# Tuning a nanobody against a DnaA C-terminal domain-containing protein

The target is a chromosomal replication initiator DnaA C-terminal domain-containing protein, or possibly one domain of it: MELEYLIKKVNKHFNCDITQNSRERELVMARAVYFWLAKYTSKKSMKKIGAAVGRDHASVVYALSNLDNWIKWDDFFRVDFETLKMIVLSSYETEKITAESLLYKYNNLVIENDVLKKQLKKYQK

The starting binder is a 124-residue nanobody: DVQLVESGGGLVHPGGSLRLSCAASGRTSSIDAMGWFRQAPGKDREFVAAIRWSYGTTYYADSVQGRFTISRDNDKNSVYLQMNSLKPEDTAVYYCAAKEKGIIKRDAERYDYWGRGTQVTVSS

Folding the sequences together gives this model.
């Protein structure tokens, strides 16, 4: 899953910009949701995940370490987290299935192209 | 700024239903969420429900969960509160509220704009 997509979804839900250089509590909590989604759905390092929103590795670790407590004690924030998780994971499964189908068609076209090129060489002599 | 106008209040018997409406006007592009609070005589304002403008995420007080449904119409800048299975303890003035940004909280001070309120009375 691309980090820019995740940033866009989180920004839309919270009506904010998690790339802002701010330690406002609501932005910190919104970024934590982004960090969790990025860690779960991407193969990127915490350093790259943090850099995409202007935060260092330590900030990512801090936010992730607190996220469980914030979800546990703030039921409305838990609704925010579960909503974004549902939206992102639903899109993630759809994108994966679509990519697999496209890869299959691509591979078949590559094989067909190779056959046609070999056939064409017979006539170029 | 933003103006909020409530309607739909009234008198209803226990077990009955009412639908409240709230229309927003003015600088509505800044609104992130809208919702409802209520205030019974001698009590503080109490959170009832809220809905986000973006993905339509809804939030309810425990006391109304399963009985009340909040919804929105973004084209009309309006929110609605469908109140079913009404009880005498639901009697209050219901206030529409709106906020510009942030995490949804029960605290009334987190809301930037308020309507004048509409009375709901549940009585035999």
């Amino acid at each position: 899953m691309e980090l820019e997509y995740l940033i866009k979804k989180v920004n839309k839900h919270f009506n904010c910009d998690i790339t802002q250089n701010s330690r406002e509590r609501e932005l910190v909590m919104a970024r934590a949701v982004y960090f969790w989604l990025a860690k779960y759905t991407s193969k990127k390092s915490m350093k790259k995940i943090g850099a995409a929103v202007g935060r260092d590795h330590a900030s990512v670790v801090y936010a992730l370490s607190n996220l469980d407590n914030w979800i546990k004690w703030d039921d409305f924030f838990r609704v925010d987290f579960e909503t974004l998780k549902m939206i992102v994971l639903s899109s993630y499964e759809t994108e994966k299935i679509t990519a697999e189908s496209l890869l299959y068609k691509y591979n078949n076209l590559v094989i067909e192209n190779d056959v046609l090129k070999k056939q064409l060489k017979k006539y170029q002599k | 700024d933003v103006q909020l106008v409530e309607s739909g209040g009234g008198l209803v018997h226990p077990g009955g239903s009412l639908r409240l409406s709230c229309a927003a006007s003015g600088r509505t592009s800044s609104i992130d969420a809208m919702g409802w609070f209520r205030q019974a005589p001698g009590k503080d304002r109490e959170f009832v429900a809220a809905i986000r403008w973006s993905y339509g995420t809804t939030y309810y007080a425990d006391s109304v969960q399963g009985r009340f449904t909040i919804s929105r119409d973004n084209d009309k800048n309006s929110v609605y509160l469908q109140m079913n299975s009404l009880k005498p303890e639901d009697t209050a003035v219901y206030y529409c509220a709106a906020k510009e940004k942030g995490i949804i909280k029960r605290d009334a001070e987190r809301y930037d704009y308020w309507g004048r309120g509409t009375q709901v009375t549940v009585s035999s």

The site is mostly helical. On the target, Lys12 through Asn15 form one edge, Glu26 and Met29 lie on another helix, and the stretch from Asp74 to Ile87 mixes acidic and hydrophobic side chains. The nanobody meets it mainly with its CDR2 and CDR3 loops. Numbering runs sequentially along each chain, without an antibody scheme.

All structures and outcomes here come from computation, and none has been measured. Each variant is built on the best design so far, the incumbent, and compared with it.

## CDR2 and CDR3 across the site

The first variant changes the binder's tyrosine 59 to leucine and lysine 105 to asparagine. Tyr59, in CDR2, rests against the target's Phe76, Val79 and Asp80 and hydrogen-bonds to Asp80. Lys105, in CDR3, forms a salt bridge with the target's Asp74. Affinity is estimated to be far below the incumbent's, and no reliable bound pose emerges. Losing two polar links to aspartates may be the cause, but the pair does not separate their effects.

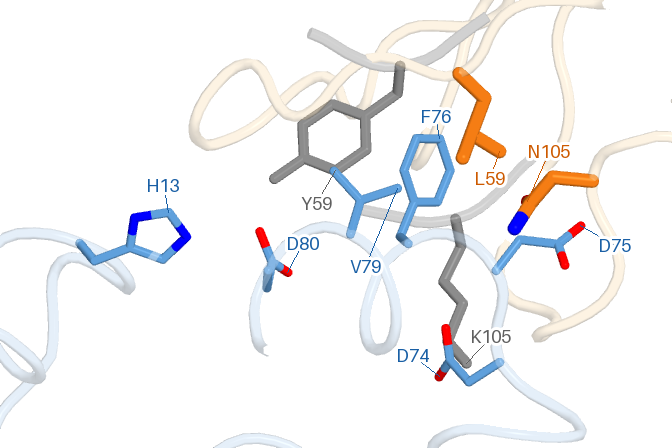
Tyrosine 59 to leucine and lysine 105 to asparagine, with old side chains gray, new ones orange, and target residues including Asp74, Phe76 and Asp80 blue. Each close-up shows one of several predicted models, with close polar atoms joined by dashes; a bond that most other predictions lack is treated as absent in the text.

Next, in CDR2, serine 54 goes to arginine and tyrosine 55 to phenylalanine. Both touch the target's Lys12 and His13, with Ser54 hydrogen-bonding to their backbone and Tyr55 also reaching Ile87. The predicted verdict is a large loss. Phe55 keeps the tyrosine's contacts, while Arg54 only grazes the target's Asn15. A long, positive side chain may fit poorly beside Lys12, although the missing tyrosine hydroxyl could also matter.

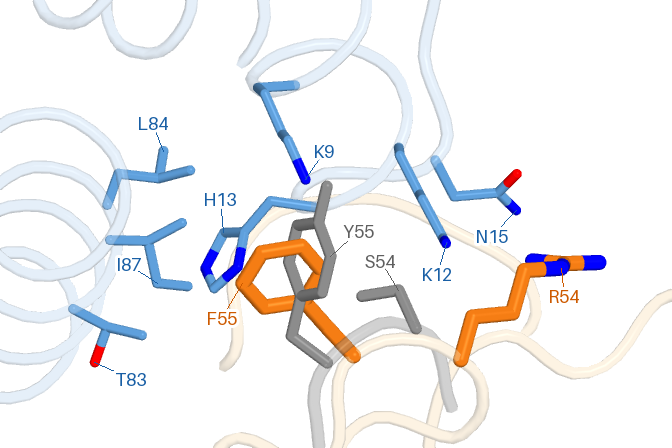
Serine 54 to arginine and tyrosine 55 to phenylalanine, near the target's Lys12, His13, Asn15 and Ile87.

Isoleucine 103 to valine shortens a CDR3 side chain that lies against the target's Glu26, Met29 and Phe77. Predicted affinity is reduced. Val103 touches only Glu26, which suggests that one carbon fewer leaves the hydrophobic Met29 and Phe77 out of reach.

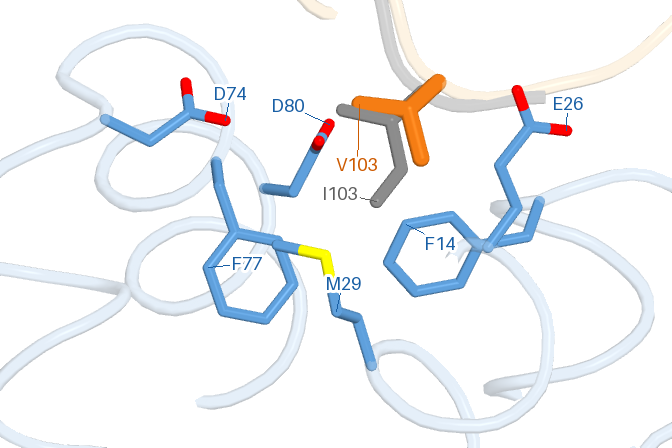
Isoleucine 103 to valine, with the target's Glu26, Met29 and Phe77.

Tyrosine 55 to asparagine replaces the ring covering the target's Lys12, His13 and Ile87. From what the model says, this likely diminishes binding. Asn55 hydrogen-bonds to His13 but loses the packing, and one polar bond apparently cannot replace that broad contact.

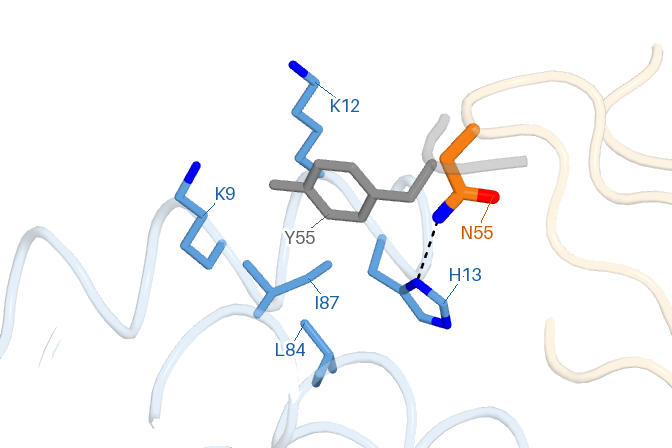
Tyrosine 55 to asparagine, with the target's Lys12, His13 and Ile87.

## CDR1 and the target's His13 to Asn15 edge

Aspartate 32 to phenylalanine comes together with threonine 57 to isoleucine. Asp32, in CDR1, touches the target's Asn15, and Thr57, in CDR2, touches its His13 and Thr83. The variant's affinity is estimated to be lower than the incumbent's. Phe32 still meets Asn15, but Ile57 keeps only Thr83. CDR3 gains polar links to the target's Phe14 and Glu26, while the binder's Ser54 loses its hold on Lys12 and the His13 backbone. The larger side chains may displace CDR2, though neither can be singled out.

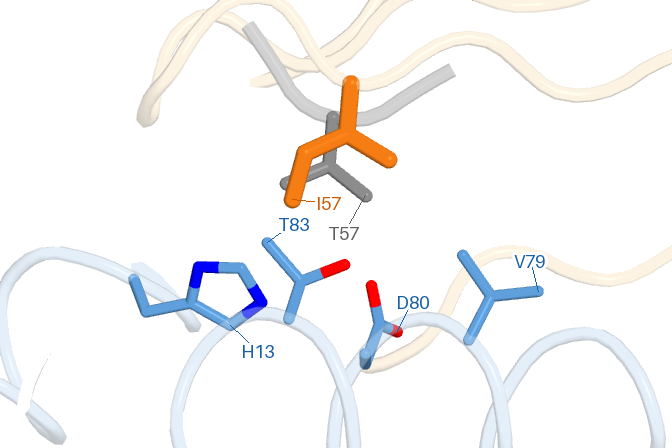
Threonine 57 to isoleucine, with the target's His13, Asp80 and Thr83.

Aspartate 32 to asparagine removes the charge beside the target's Asn15 while keeping the shape. The modelled verdict is a gain, and this variant becomes the incumbent. Asn32 still touches Asn15, and hydrogen bonds appear elsewhere: from the binder's Arg52 to the target's His13, and from the backbone of its Gly102 and Ile103 to the target's Phe14 and Glu26. A neutral amide, able to donate hydrogen bonds, probably suits the nearby backbone carbonyls better than a carboxylate.

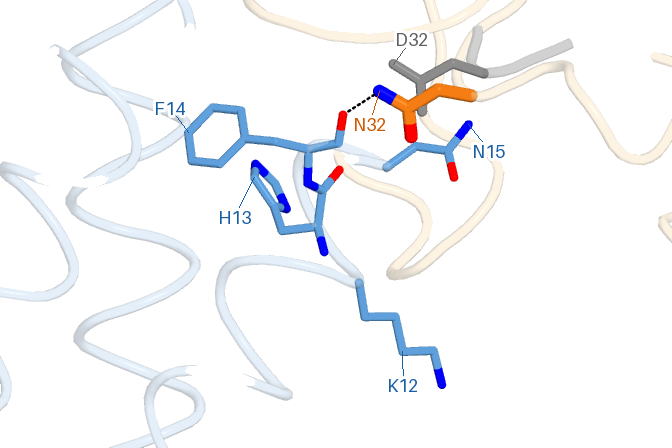
Aspartate 32 to asparagine, beside the target's His13, Phe14 and Asn15.

## Around the target's Phe76, Phe77 and Asp80

Tyrosine 59 to leucine now appears alone, removing the side chain that contacts the target's Phe76, Val79 and Asp80. Predicted affinity is sharply reduced, and again no pose can be trusted. This mutation is therefore enough to unsettle the modelled complex. Leucine is hydrophobic, but it lacks both the flat ring and the hydroxyl for Asp80, and either may be needed.

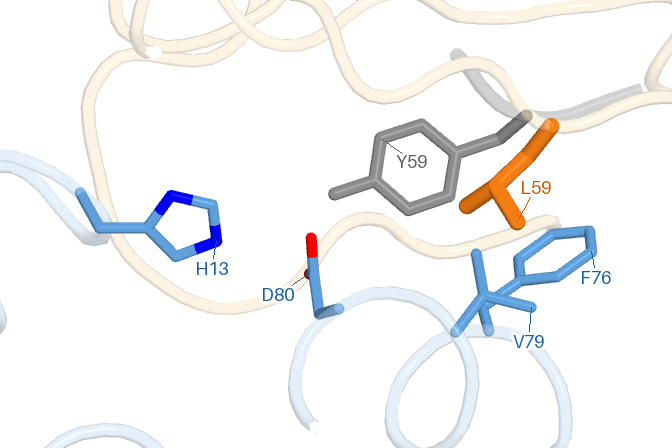
Tyrosine 59 to leucine, with the target's Phe76, Val79 and Asp80.

In CDR3, isoleucine 103 goes to leucine and lysine 105 to arginine. Ile103 now sits against the target's Phe14, Glu26, Met29 and Phe77, and Lys105 pairs with its Asp74. According to the model, these likely enhance binding, and both are carried forward with Asn32. The new residues keep the same partners, and the binder's Thr57 gains a hydrogen bond to the target's Thr83. The contacts explain little: leucine's branching may fit better, or arginine may hold the carboxylate better.

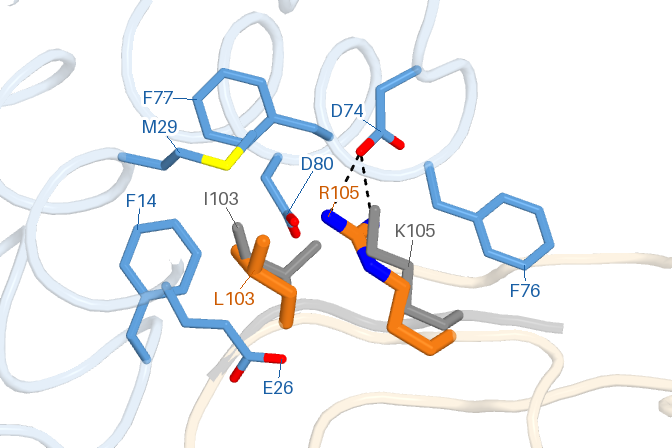
Isoleucine 103 to leucine and lysine 105 to arginine, with the target's Phe14, Met29, Asp74 and Phe77.

## CDR2 and its neighbors at the target's Lys12 and His13

Arginine 52 to proline is paired with tyrosine 55 to tryptophan. Arg52, in CDR2, packs against the target's His13, hydrogen-bonds to its side chain and backbone, and forms a salt bridge with Asp80. Tyr55 covers the target's Lys12, His13 and Ile87. Affinity is estimated to fall far below the incumbent's, with no dependable pose. Proline cannot make arginine's bonds and may distort the loop, so the result says little about tryptophan itself.

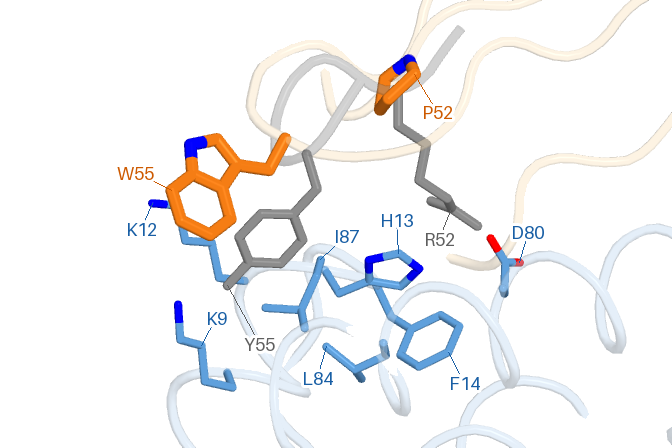
Arginine 52 to proline and tyrosine 55 to tryptophan, with the target's Lys12, His13, Asp80 and Ile87.

Another variant takes arginine 52 to lysine and arginine 105 to histidine. The first links the target's His13 and Asp80, and the second pairs with its Asp74. The computed verdict is a loss. Lys52 keeps the salt bridge and the bond to the His13 backbone but misses that residue's side-chain hydrogen bond. His105 exchanges the Asp74 salt bridge for a hydrogen bond to the target's Glu26. Either change could be responsible.

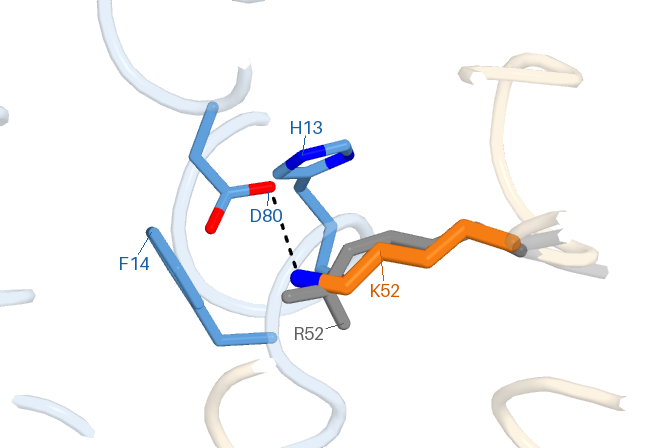
Arginine 52 to lysine, with the target's His13, Phe14 and Asp80.

Serine 54 to threonine adds a methyl group to a residue that, in this incumbent, simply touches the target's Lys12. Predicted affinity is essentially unchanged, and the incumbent stays. Thr54 makes the same contact, so there seems to be room for the methyl but little for it to do.

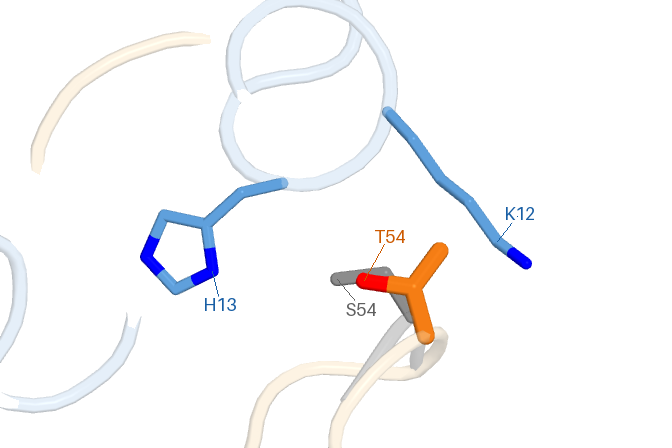
Serine 54 to threonine, beside the target's Lys12 and His13.

Asparagine 32 to valine is combined with serine 54 to isoleucine. In the incumbent, Asn32 touches the target's Asn15 and hydrogen-bonds to the backbone of His13 and Phe14, while Ser54 touches Lys12. The model suggests that this pair diminishes binding. Val32 lies against Phe14 and Asn15 without those bonds, and Ile54 still meets Lys12. The lost hydrogen bonds are a plausible cause, though isoleucine's bulk may contribute.

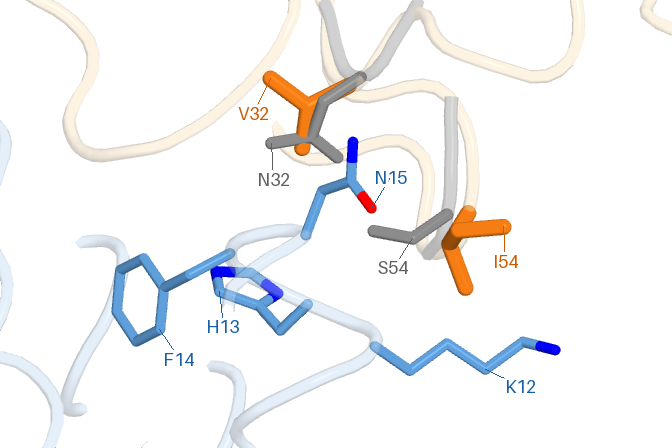
Asparagine 32 to valine and serine 54 to isoleucine, along the target's Lys12 to Asn15.

Arginine 52 to tyrosine comes with isoleucine 104 to valine. Arg52 spans the target's His13 and Asp80, and Ile104, in CDR3, rests on its Phe76. The estimated affinity is lower than the incumbent's. Val104 still touches Phe76. Tyr52 contacts both of arginine's partners, but has a neutral hydrogen bond to Asp80 in place of the salt bridge and no bonds to His13. The binder's Tyr59 also stops packing on Asp80. A weaker polar network is a likely reason, but valine's share is unknown.

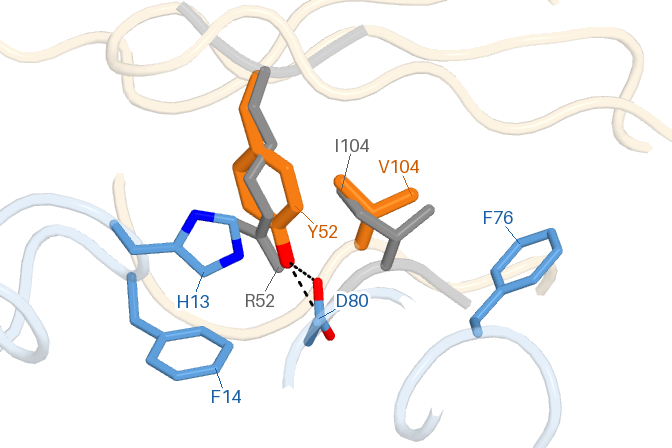
Arginine 52 to tyrosine and isoleucine 104 to valine, with the target's His13, Phe76 and Asp80.

## Both sides of the target's Phe14

Asparagine 32 goes to arginine and leucine 103 to serine. Asn32 bonds to the backbone of the target's His13 and Phe14, while Leu103 nestles among its Phe14, Glu26, Met29 and Phe77. The predicted verdict is a heavy loss. Arg32 bonds to the target's Asn15 instead, and Ser103 retains only a backbone hydrogen bond to Glu26. Leaving the hydrophobic patch unfilled fits the earlier valine result at 103, although both mutations give up contacts.

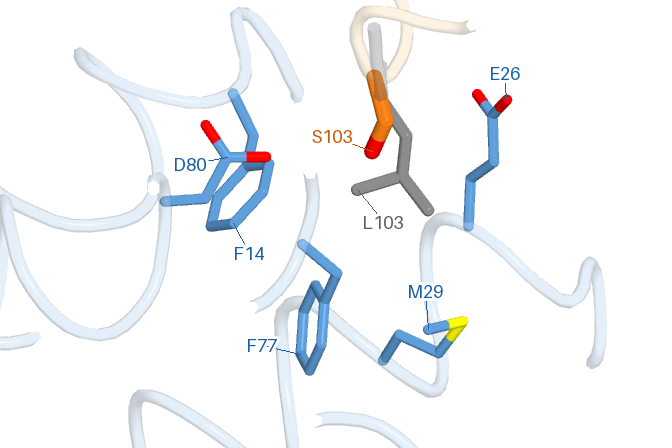
Leucine 103 to serine, with the target's Phe14, Glu26, Met29 and Phe77.

Serine 54 to alanine removes the hydroxyl next to the target's Lys12. Modelled affinity is about the same, and serine is kept. Ala54 still touches Lys12. Nearby, the binder's Asn32 loses its bond to the target's His13 backbone and Arg52 gains contact with Phe14. Together with the threonine variant, this suggests that several small residues serve equally well.

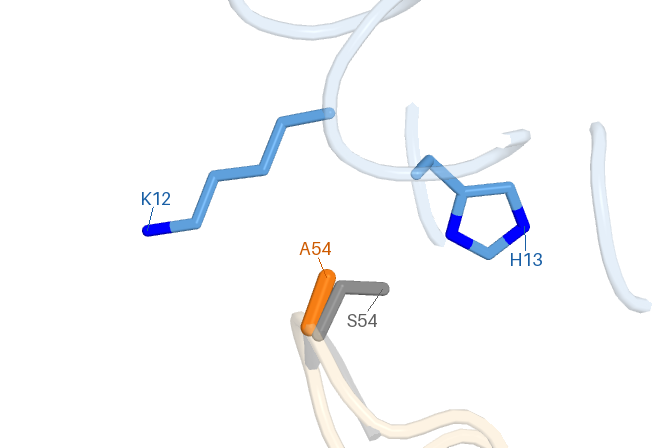
Serine 54 to alanine, beside the target's Lys12 and His13.

Arginine 52 to leucine, made alone, replaces the side chain linking the target's His13 and Asp80. By the model's account, it likely weakens binding. Leu52 only packs against His13, and the binder's Asn32 and Thr57 lose hydrogen bonds to the target's His13 and Thr83. As the other variants at 52 also suggest, the position seems to need arginine's combination of charge and several hydrogen-bond donors.

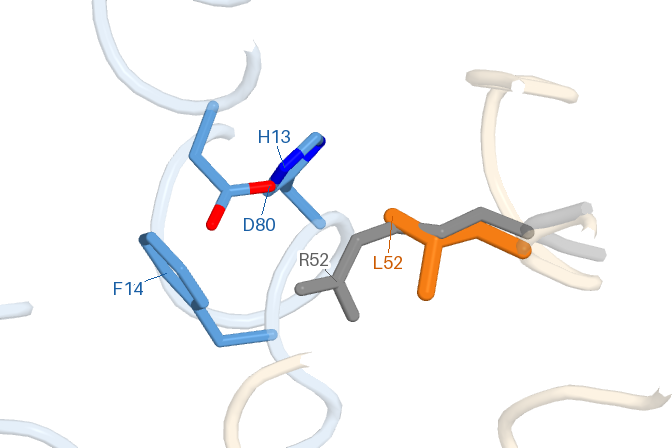
Arginine 52 to leucine, with the target's His13, Phe14 and Asp80.

## The CDR3 backbone along the target's Phe14 and Asn15

Glutamate 100 to lysine reverses the charge of a binder residue whose backbone hydrogen-bonds to the target's Asn15. Affinity is estimated to be close to the incumbent's, and glutamate stays. Lys100 makes the same bond, so the side chain probably matters little here.

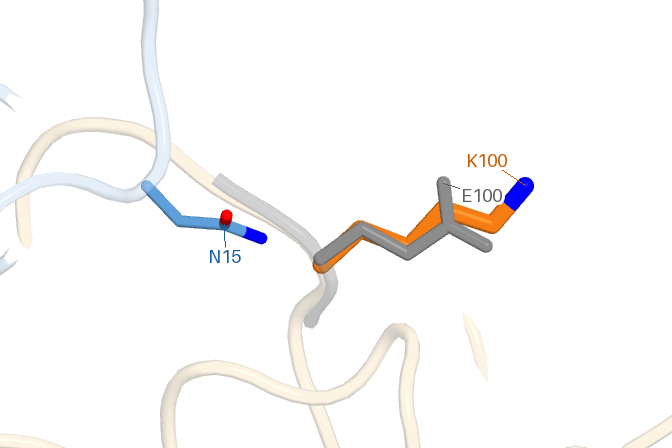
Glutamate 100 to lysine, beside the target's Asn15.

Glycine 102 to leucine adds a side chain where the binder has only a backbone-to-backbone hydrogen bond with the target's Phe14. The predicted verdict is a gain, and the variant becomes the incumbent. Leu102 keeps that bond and packs against the target's Cys16, Glu26 and Leu27. The binder's Arg105 adds a salt bridge to Glu26, while Thr57 loses its bond to the target's Thr83. Leucine probably fills a partly hydrophobic space that glycine leaves empty.

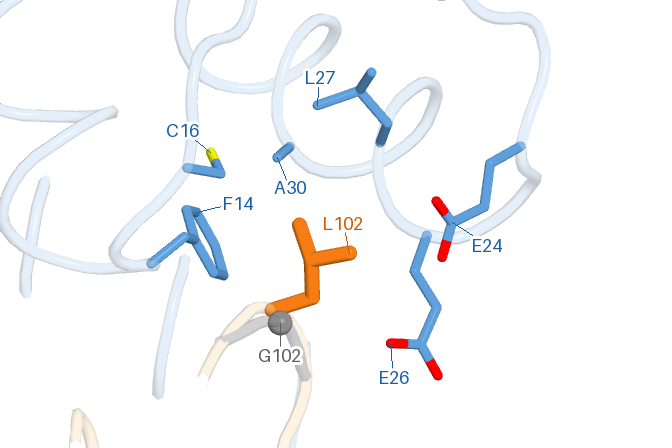
Glycine 102 to leucine, with the target's Phe14, Cys16, Glu26 and Leu27.

## What the target wants

The best design overall carries aspartate 32 to asparagine, glycine 102 to leucine, isoleucine 103 to leucine and lysine 105 to arginine. It is predicted to bind far better than the start, with a confidently modelled interface.

Its sequence is: DVQLVESGGGLVHPGGSLRLSCAASGRTSSINAMGWFRQAPGKDREFVAAIRWSYGTTYYADSVQGRFTISRDNDKNSVYLQMNSLKPEDTAVYYCAAKEKLLIRRDAERYDYWGRGTQVTVSS

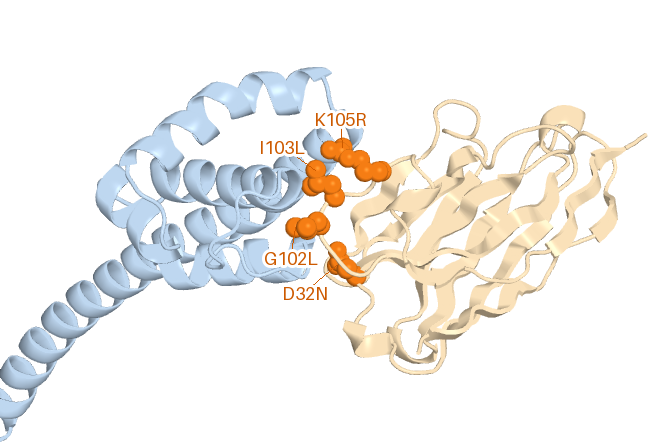
The final complex, with the target pale blue, the binder pale orange, and side chains that differ from the start as orange spheres.

In CDR2, the predictions favor keeping Tyr59 against the target's Phe76, Val79 and Asp80, Arg52 between its His13 and Asp80, and a ring at 55 over its Lys12, His13 and Ile87. In CDR1, they favor a small, neutral hydrogen-bond donor at 32, facing the target's backbone near His13.

In CDR3, they favor leucine at 102 to reach the target's Cys16 and Leu27, and a hydrophobic side chain at 103 long enough for its Met29 and Phe77. Arg105 suits the target's acidic Asp74 and Glu26, though its benefit is never separated from that of Leu103.

Binder position 54 tolerates serine, threonine or alanine, and position 100 accepts either charge. The predictions argue against replacing Tyr59 or Arg52 with leucine, or shrinking 55 or 103. Bulky or hydrophobic residues at 32 and large ones at 54 also look unfavorable, but that evidence comes only from paired mutations.